User: A loop aspartate on the ribonuclease P protein component meets both CDR1 and CDR3 of this nanobody. How is the interface built around it?

Target: MIKISQKFIKSSRIQRAEDFRKTFQQGEKQKRGGLVVYVKPNDLGFARVGLVISKKIVPNAINRNRLKRLIRESFRLNQQRLPDVDIIVVVTRRSLYNNQVFLCDLDKQWSSLAISYNRA

Starting nanobody: EVQLVESGGGVVQPGRSLRLSCAASGFLLRFYSMHWVRQAPGKGLEWIGNIGALGSTNYNPSLKSLVTISRDDSTNTLYLQMNSLRAEDTAIYYCARIKYNPPDNAYWGKGTLVTVSS

Structure prediction before any mutation:
């Protein structure tokens, strides 16, 4: 008998370049403050996240790594309320150095996605 | 609030076909992996299959040739088509919205009983 839980081991990160490209090309774009997200449904049964933080926007590597950790942790805490979509988070402004403002913008973004895809 | 309501169950003769429906409210089916699961009398839960957000289907290998899962996005309704029914298909049939990662026992309907009997 097949157990429902057999899919637990798949990564919650978008890993393949093809999946990034498809999400950019075919996904719905949403803007919020210094964040832009691209959102595309998937067949995986859970949401995934990809990150784009360029040196041009955030020159300091320590800050880029901090923002990556903040996005991933915020996503992890919110993943259950999201639909089955691939999400690319693009950081577009240097002013996202304030962690509390950044986390607030992320939370609003997750809420917006949950509303957009859960209304029937 | 999220609700799932199965229908279409009943008594059916062996060899016949039956289509079950699952009406969803409070969310859009097309953005979630939707599952059919059944429980025969005195047995555990048996996964039938799923349909993903992009429409890909996966089936329990033992049932693959006998079942088809589909959905109608305009009515927010999930379907299970079952063919060549046998007495062993007698069960309560459930639809469910389930996440694989992180897993949860998200939302289940109350079930619809199918009895395959001469």
């Amino acid at each position: 008998m097949i157990k429902i839980s057999q899919k637990f081991i798949k990564s919650s990160r978008i890993q393949r370049a093809e999946d990034f490209r498809k999400t950019f090309q075919q996904g719905e774009k949403q803007k919020r403050g210094g964040l832009v997200v691209y959102v595309k449904p998937n067949d995986l049964g859970f949401a995934r996240v990809g990150l784009v933080i360029s040196k041009k926007i955030v020159p300091n590597a320590i800050n880029r790594n901090r923002l990556k950790r903040l996005i991933r942790e915020s996503f992890r805490l919110n993943q259950q309320r999201l639909p089955d979509v691939d999400i690319i988070v693009v950081v577009t402004r240097r002013s996202l150095y304030n962690n509390q403002v950044f986390l607030c913008d992320l939370d609003k973004q997750w809420s917006s996605l949950a509303i957009s895809y859960n209304r029937a | 609030e999220v609700q799932l309501v199965e229908s279409g169950g009943g008594v059916v003769q062996p060899g016949r076909s039956l289509r079950l429906s699952c009406a969803a409210s409070g969310f859009l089916l097309r953005f979630y992996s939707m599952h059919w699961v059944r429980q025969a009398p005195g047995k555990g839960l048996e996964w039938i299959g799923n349909i993903g957000a992009l429409g890909s289907t996966n089936y329990n290998p033992s049932l693959k040739s006998l079942v088809t899962i589909s959905r109608d996005d305009s009515t927010n309704t999930l379907y299970l088509q079952m063919n060549s029914l046998r007495a062993e298909d007698t069960a309560i049939y459930y639809c469910a919205r389930i996440k694989y990662n992180p897993p949860d026992n998200a939302y289940w309907g109350k079930g619809t009983l199918v009895t395959v009997s001469s």

Reply: That is target Asp84, with each chain numbered sequentially rather than by an antibody scheme. It forms a salt bridge with binder Lys99 and hydrogen bonds with the backbone of binder Phe31 and Ser33. CDR2 lies along target Pro41 to Asp43, CDR1 reaches the target's C-terminal tail, and framework tryptophans cover target Ile2 and Ile4. All structures and shifts in binding here come from computation, not experiment.

User: What happens with Leu28Phe and Leu54Arg together in the binder?

Reply: The pair underperforms the start in silico. Leu28 in CDR1 originally rests against target Arg119 and Ala120, and Leu54 in CDR2 against target Pro41, Asn42 and Asp43. The variant cannot be placed reliably, and neither change can be blamed alone. The start remains the incumbent, the best design so far.

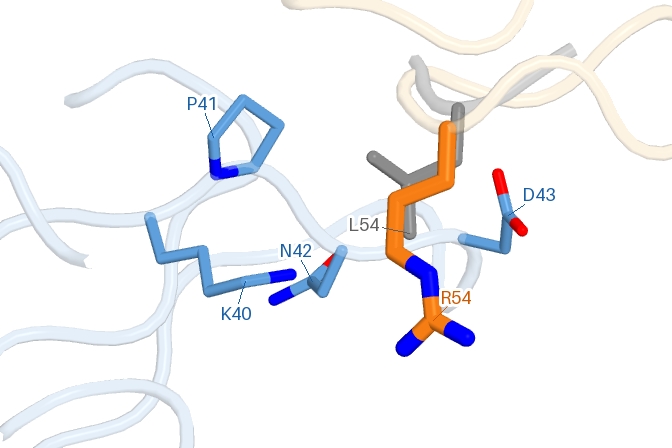
Leu54Arg beside target Lys40 to Asp43, with the old side chain gray, the new one orange and target residues blue. Each close-up shows one of several predicted models, with close polar atoms joined by dashes; the text follows the consensus of the predictions, so the two can differ.

User: And Leu54Ala?

Reply: The modelled interaction gets stronger, making this the incumbent. Ala54 gives up contact with target Pro41 but keeps its backbone hydrogen bond to target Asp43. Binder Ala53 and Ala54 now both bond to the backbone of target Asn42, and the backbone of binder Ser56 bonds to Asp43. A smaller side chain probably lets the two main chains settle closer.

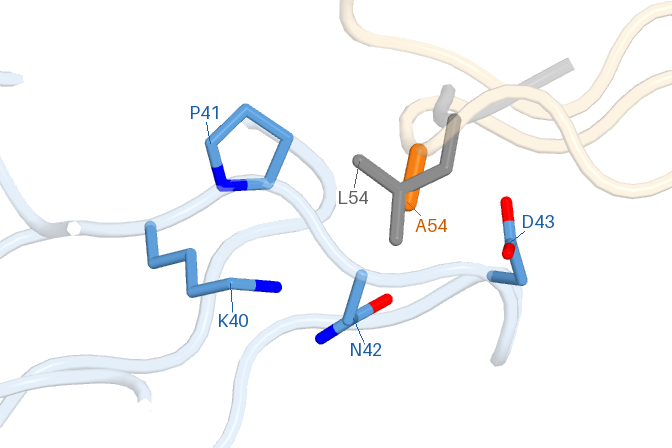
Leu54Ala with target Lys40, Pro41, Asn42 and Asp43.

User: What does Phe31Tyr do in CDR1?

Reply: It is predicted to be neutral and is not kept. Either ring lies against target Pro41 and Tyr117, and the backbone bond to target Asp84 persists. The added hydroxyl finds no evident partner.

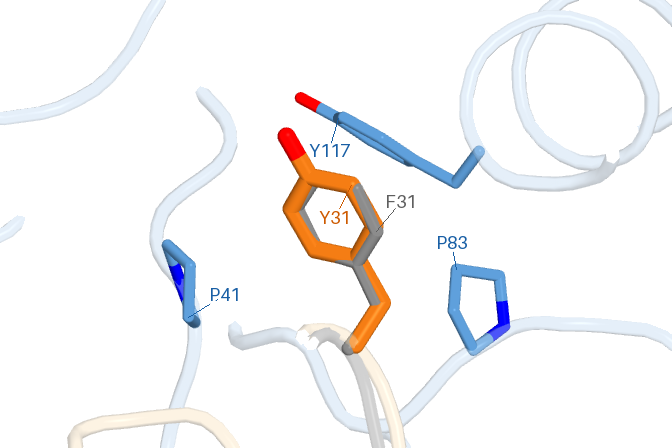
Phe31Tyr with target Pro41, Pro83 and Tyr117.

User: How about Pro102Leu in CDR3?

Reply: It scores about level with the incumbent, so proline stays. Proline touches target Gln79 and Gln80, leucine only Gln80. Binder Asn105 gains a hydrogen bond to that glutamine's backbone while contacts with target Ile4 and Ile9 are lost, perhaps an even trade.

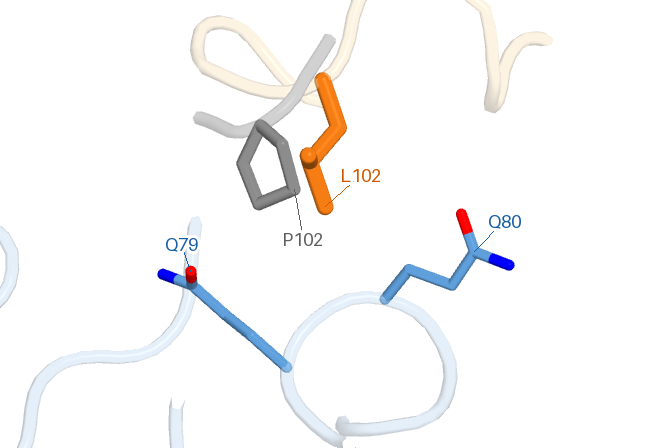
Pro102Leu with target Gln79 and Gln80.

User: What if Phe31Tyr is combined with Ala53Leu?

Reply: That is expected to hurt badly, and the incumbent stands. No dependable arrangement emerges, so the new contacts are unknown. Since Phe31Tyr alone is neutral, Ala53Leu is the likely cause. Binder Ala53 bonds through its backbone to target Asn42 and Asp43, and a leucine may not fit so close to that loop.

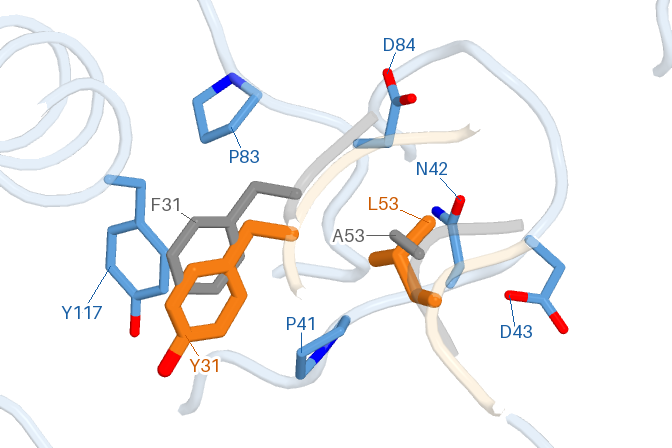
Phe31Tyr and Ala53Leu with target Pro41 to Asp43, Pro83, Asp84 and Tyr117.

User: How does Asn101Gly fare in CDR3?

Reply: Predicted binding is essentially unchanged, and asparagine is retained. It touches target Ile9 and Phe46 and hydrogen bonds with target Lys10, Ser12 and Gln79. Glycine merely grazes target Gln80, and binder Pro102 loses its contacts too. The contacts do not explain why so much can go at so little cost.

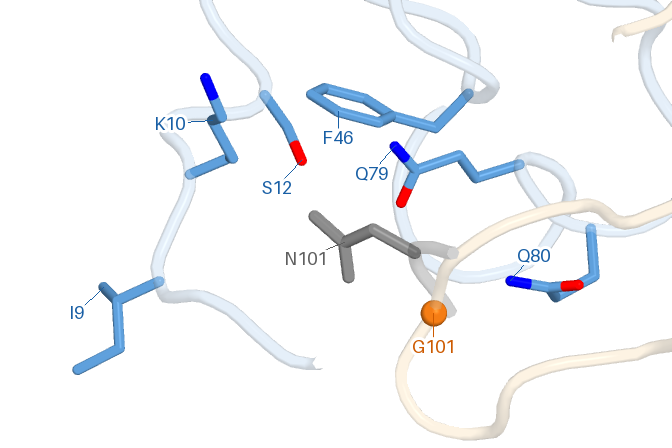
Asn101Gly with target Ile9, Lys10, Ser12, Phe46, Gln79 and Gln80.

User: And Ser33Tyr in CDR1?

Reply: This trial scores far below the incumbent and is set aside. Serine's backbone bonds to target Asp84, whereas the tyrosine variant has no trustworthy modelled position. A large ring plausibly crowds the approach to the aspartate.

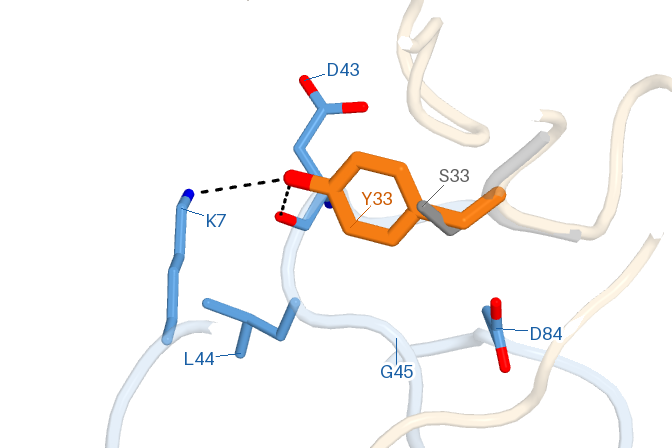
Ser33Tyr with target Lys7, Asp43, Leu44, Gly45 and Asp84.

User: What comes of Tyr100Met in CDR3?

Reply: It outperforms the incumbent in silico and is carried forward with Leu54Ala. Tyrosine lies against target Ile4 and Gly45, and methionine keeps only the Gly45 contact, including the bond between their backbones. Nearby binder residues also lose contacts with target Ile4 and Gln79. A flexible side chain may fit this loop more easily, but no new contact accounts for the gain.

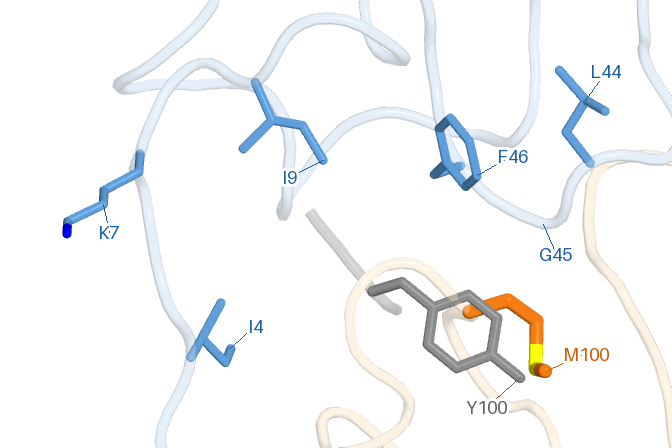
Tyr100Met with target Ile4, Lys7, Ile9 and Leu44 to Phe46.

User: What about Gly26Asn in CDR1?

Reply: It is expected to make little difference and is not adopted. Both residues only brush target Asn118, at the rim of the interface.

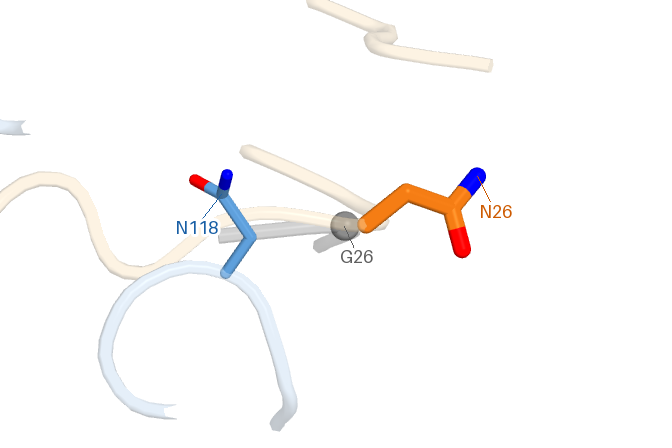
Gly26Asn with target Asn118.

User: And Gly26Glu together with Gly55Asn?

Reply: The modelled interaction holds steady, so the incumbent keeps its glycines. Glu26 likewise just skims target Asn118. In CDR2, Asn55 makes the same hydrogen bond to target Asp43 as glycine, a backbone bond that needs no side chain.

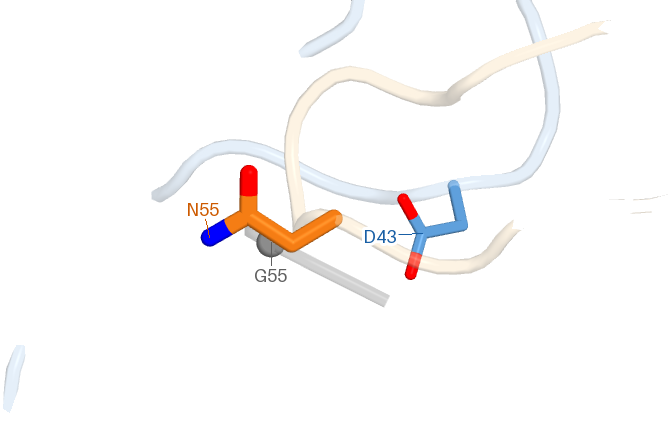
Gly55Asn with target Asp43.

User: What does Tyr32Thr do in CDR1?

Reply: It is predicted to be deleterious, and tyrosine stays. Tyr32 leans on target Pro83 and hydrogen bonds to target Asn118. Threonine does neither and scarcely reaches target Asp84, so it seems too short for this gap. Binder Pro102 gains contact with target Gln80, apparently without compensating.

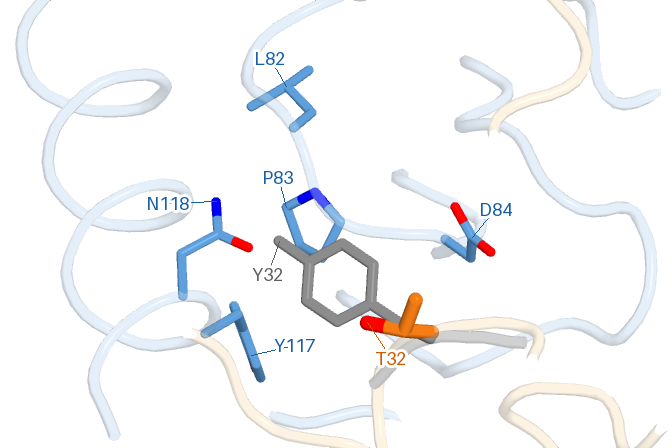
Tyr32Thr with target Leu82 to Asp84, Tyr117 and Asn118.

User: How do Tyr32His and Asn101Phe fare together?

Reply: The modelled interaction gets much weaker, and neither is kept. Yet His32 preserves the contact with target Pro83 and the bond to target Asn118. Phe101 still meets target Phe46, trades target Ile9 for Gln79, and loses a backbone bond to target Gln80. These modest shifts do not explain so large a drop, and the trial cannot separate the two changes.

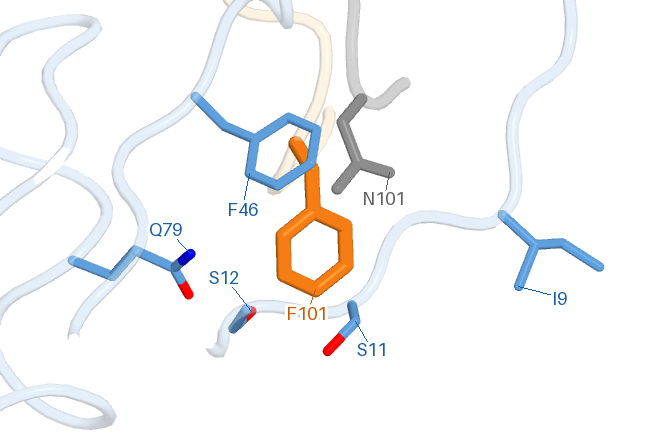
Asn101Phe with target Ile9, Ser11, Ser12, Phe46 and Gln79.

User: What about Ala106Leu in CDR3?

Reply: It scores below the incumbent, so alanine remains. Neither residue makes lasting contact with the target, and binder Asn101 even gains a bond to the backbone of target Lys10. The contacts leave this unexplained, though extra bulk might disturb the shape of CDR3.

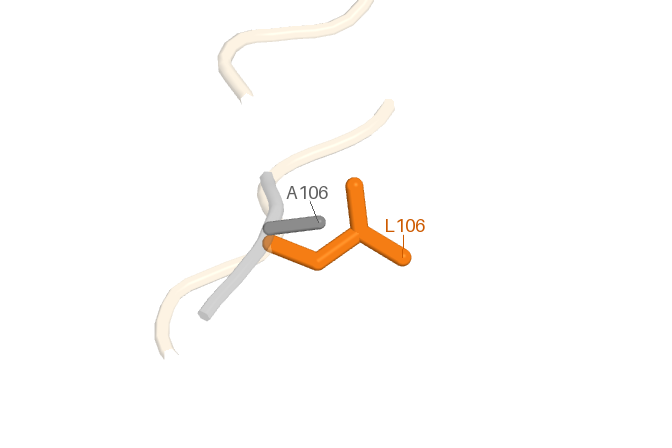
Ala106Leu, with the old binder laid onto the new pose and no target residue near enough to draw.

User: And Asp104Val in the same loop?

Reply: It performs on a par with the incumbent in silico and is not taken up. Neither side chain steadily engages the target, which may be why losing the charge matters little.

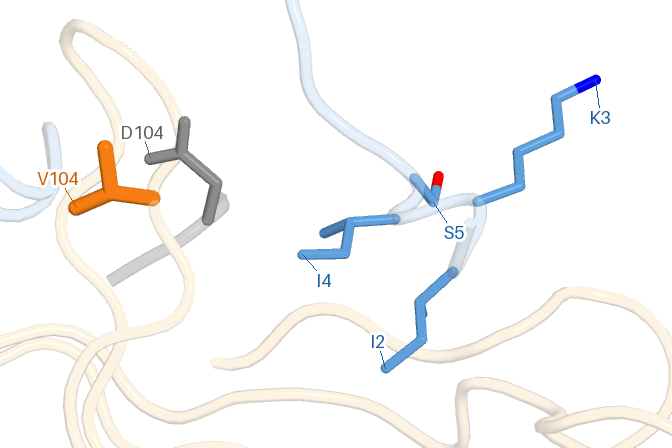
Asp104Val with target Ile2, Lys3, Ile4 and Ser5.

User: What happens with Ala53Val in CDR2?

Reply: It is predicted to be strongly deleterious, leaving the incumbent in place. With alanine, the backbone bonds to target Asn42 and Asp43; with valine, the complex cannot be modelled with confidence. Together with the leucine trial, this suggests there is little room beyond a methyl group.

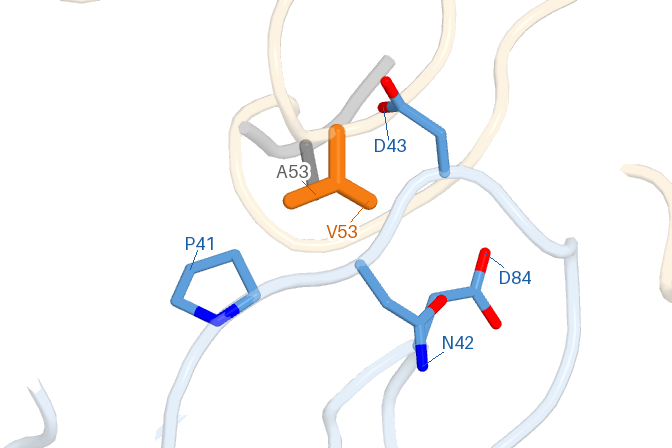
Ala53Val with target Pro41, Asn42, Asp43 and Asp84.

User: And Leu28Arg with Asp104Ser?

Reply: The pair is expected to help and joins the incumbent. Leu28 touches target Tyr117, Arg119 and Ala120. Arg28 keeps those contacts, adds target Asn118 and hydrogen bonds to the backbone of Arg119, as suits a long side chain with a polar tip. Ser104 makes glancing contact with target Gln80, where aspartate has no steady partner. Arginine looks the likelier contributor, but neither change is tested alone.

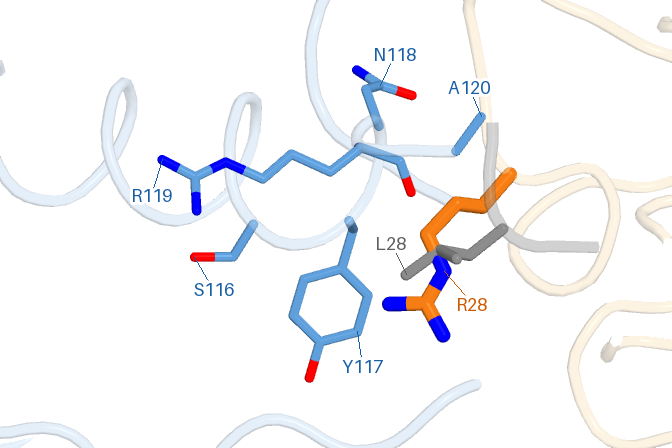
Leu28Arg with target Ser116 to Ala120.

User: Which design is best overall?

Reply: The one carrying Leu28Arg, Leu54Ala, Tyr100Met and Asp104Ser. It scores far above the start, and its interface is predicted with moderate confidence.

Its sequence: EVQLVESGGGVVQPGRSLRLSCAASGFRLRFYSMHWVRQAPGKGLEWIGNIGAAGSTNYNPSLKSLVTISRDDSTNTLYLQMNSLRAEDTAIYYCARIKMNPPSNAYWGKGTLVTVSS

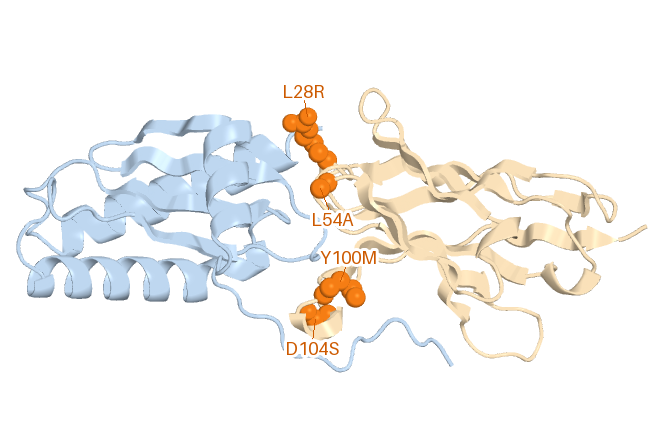
The whole final complex, with the target pale blue, the binder pale orange and side chains that differ from the start as orange spheres.

User: What does this target want from a binder?

Reply: The predictions favor close backbone contact with its loops. That means small residues at binder positions 53 and 54 against target Asn42 and Asp43, and binder Ser33 and Lys99 at target Asp84. Beside target Gly45, binder position 100 does better with methionine than tyrosine.

Around this core, they favor an aromatic ring at binder position 31 against target Pro41 and Tyr117, and binder Tyr32 spanning target Pro83 and Asn118. Binder Arg28, tested only alongside Ser104, follows the target's tail, while hydrophobic framework residues cover target Ile2 and Ile4.

In the binder, the predictions argue against added bulk at 33, 53 and 106, threonine at 32, and the pairings of Phe28 with Arg54 and His32 with Phe101. Binder positions 26, 55, 102 and 104 tolerate the changes tried but show no gain of their own.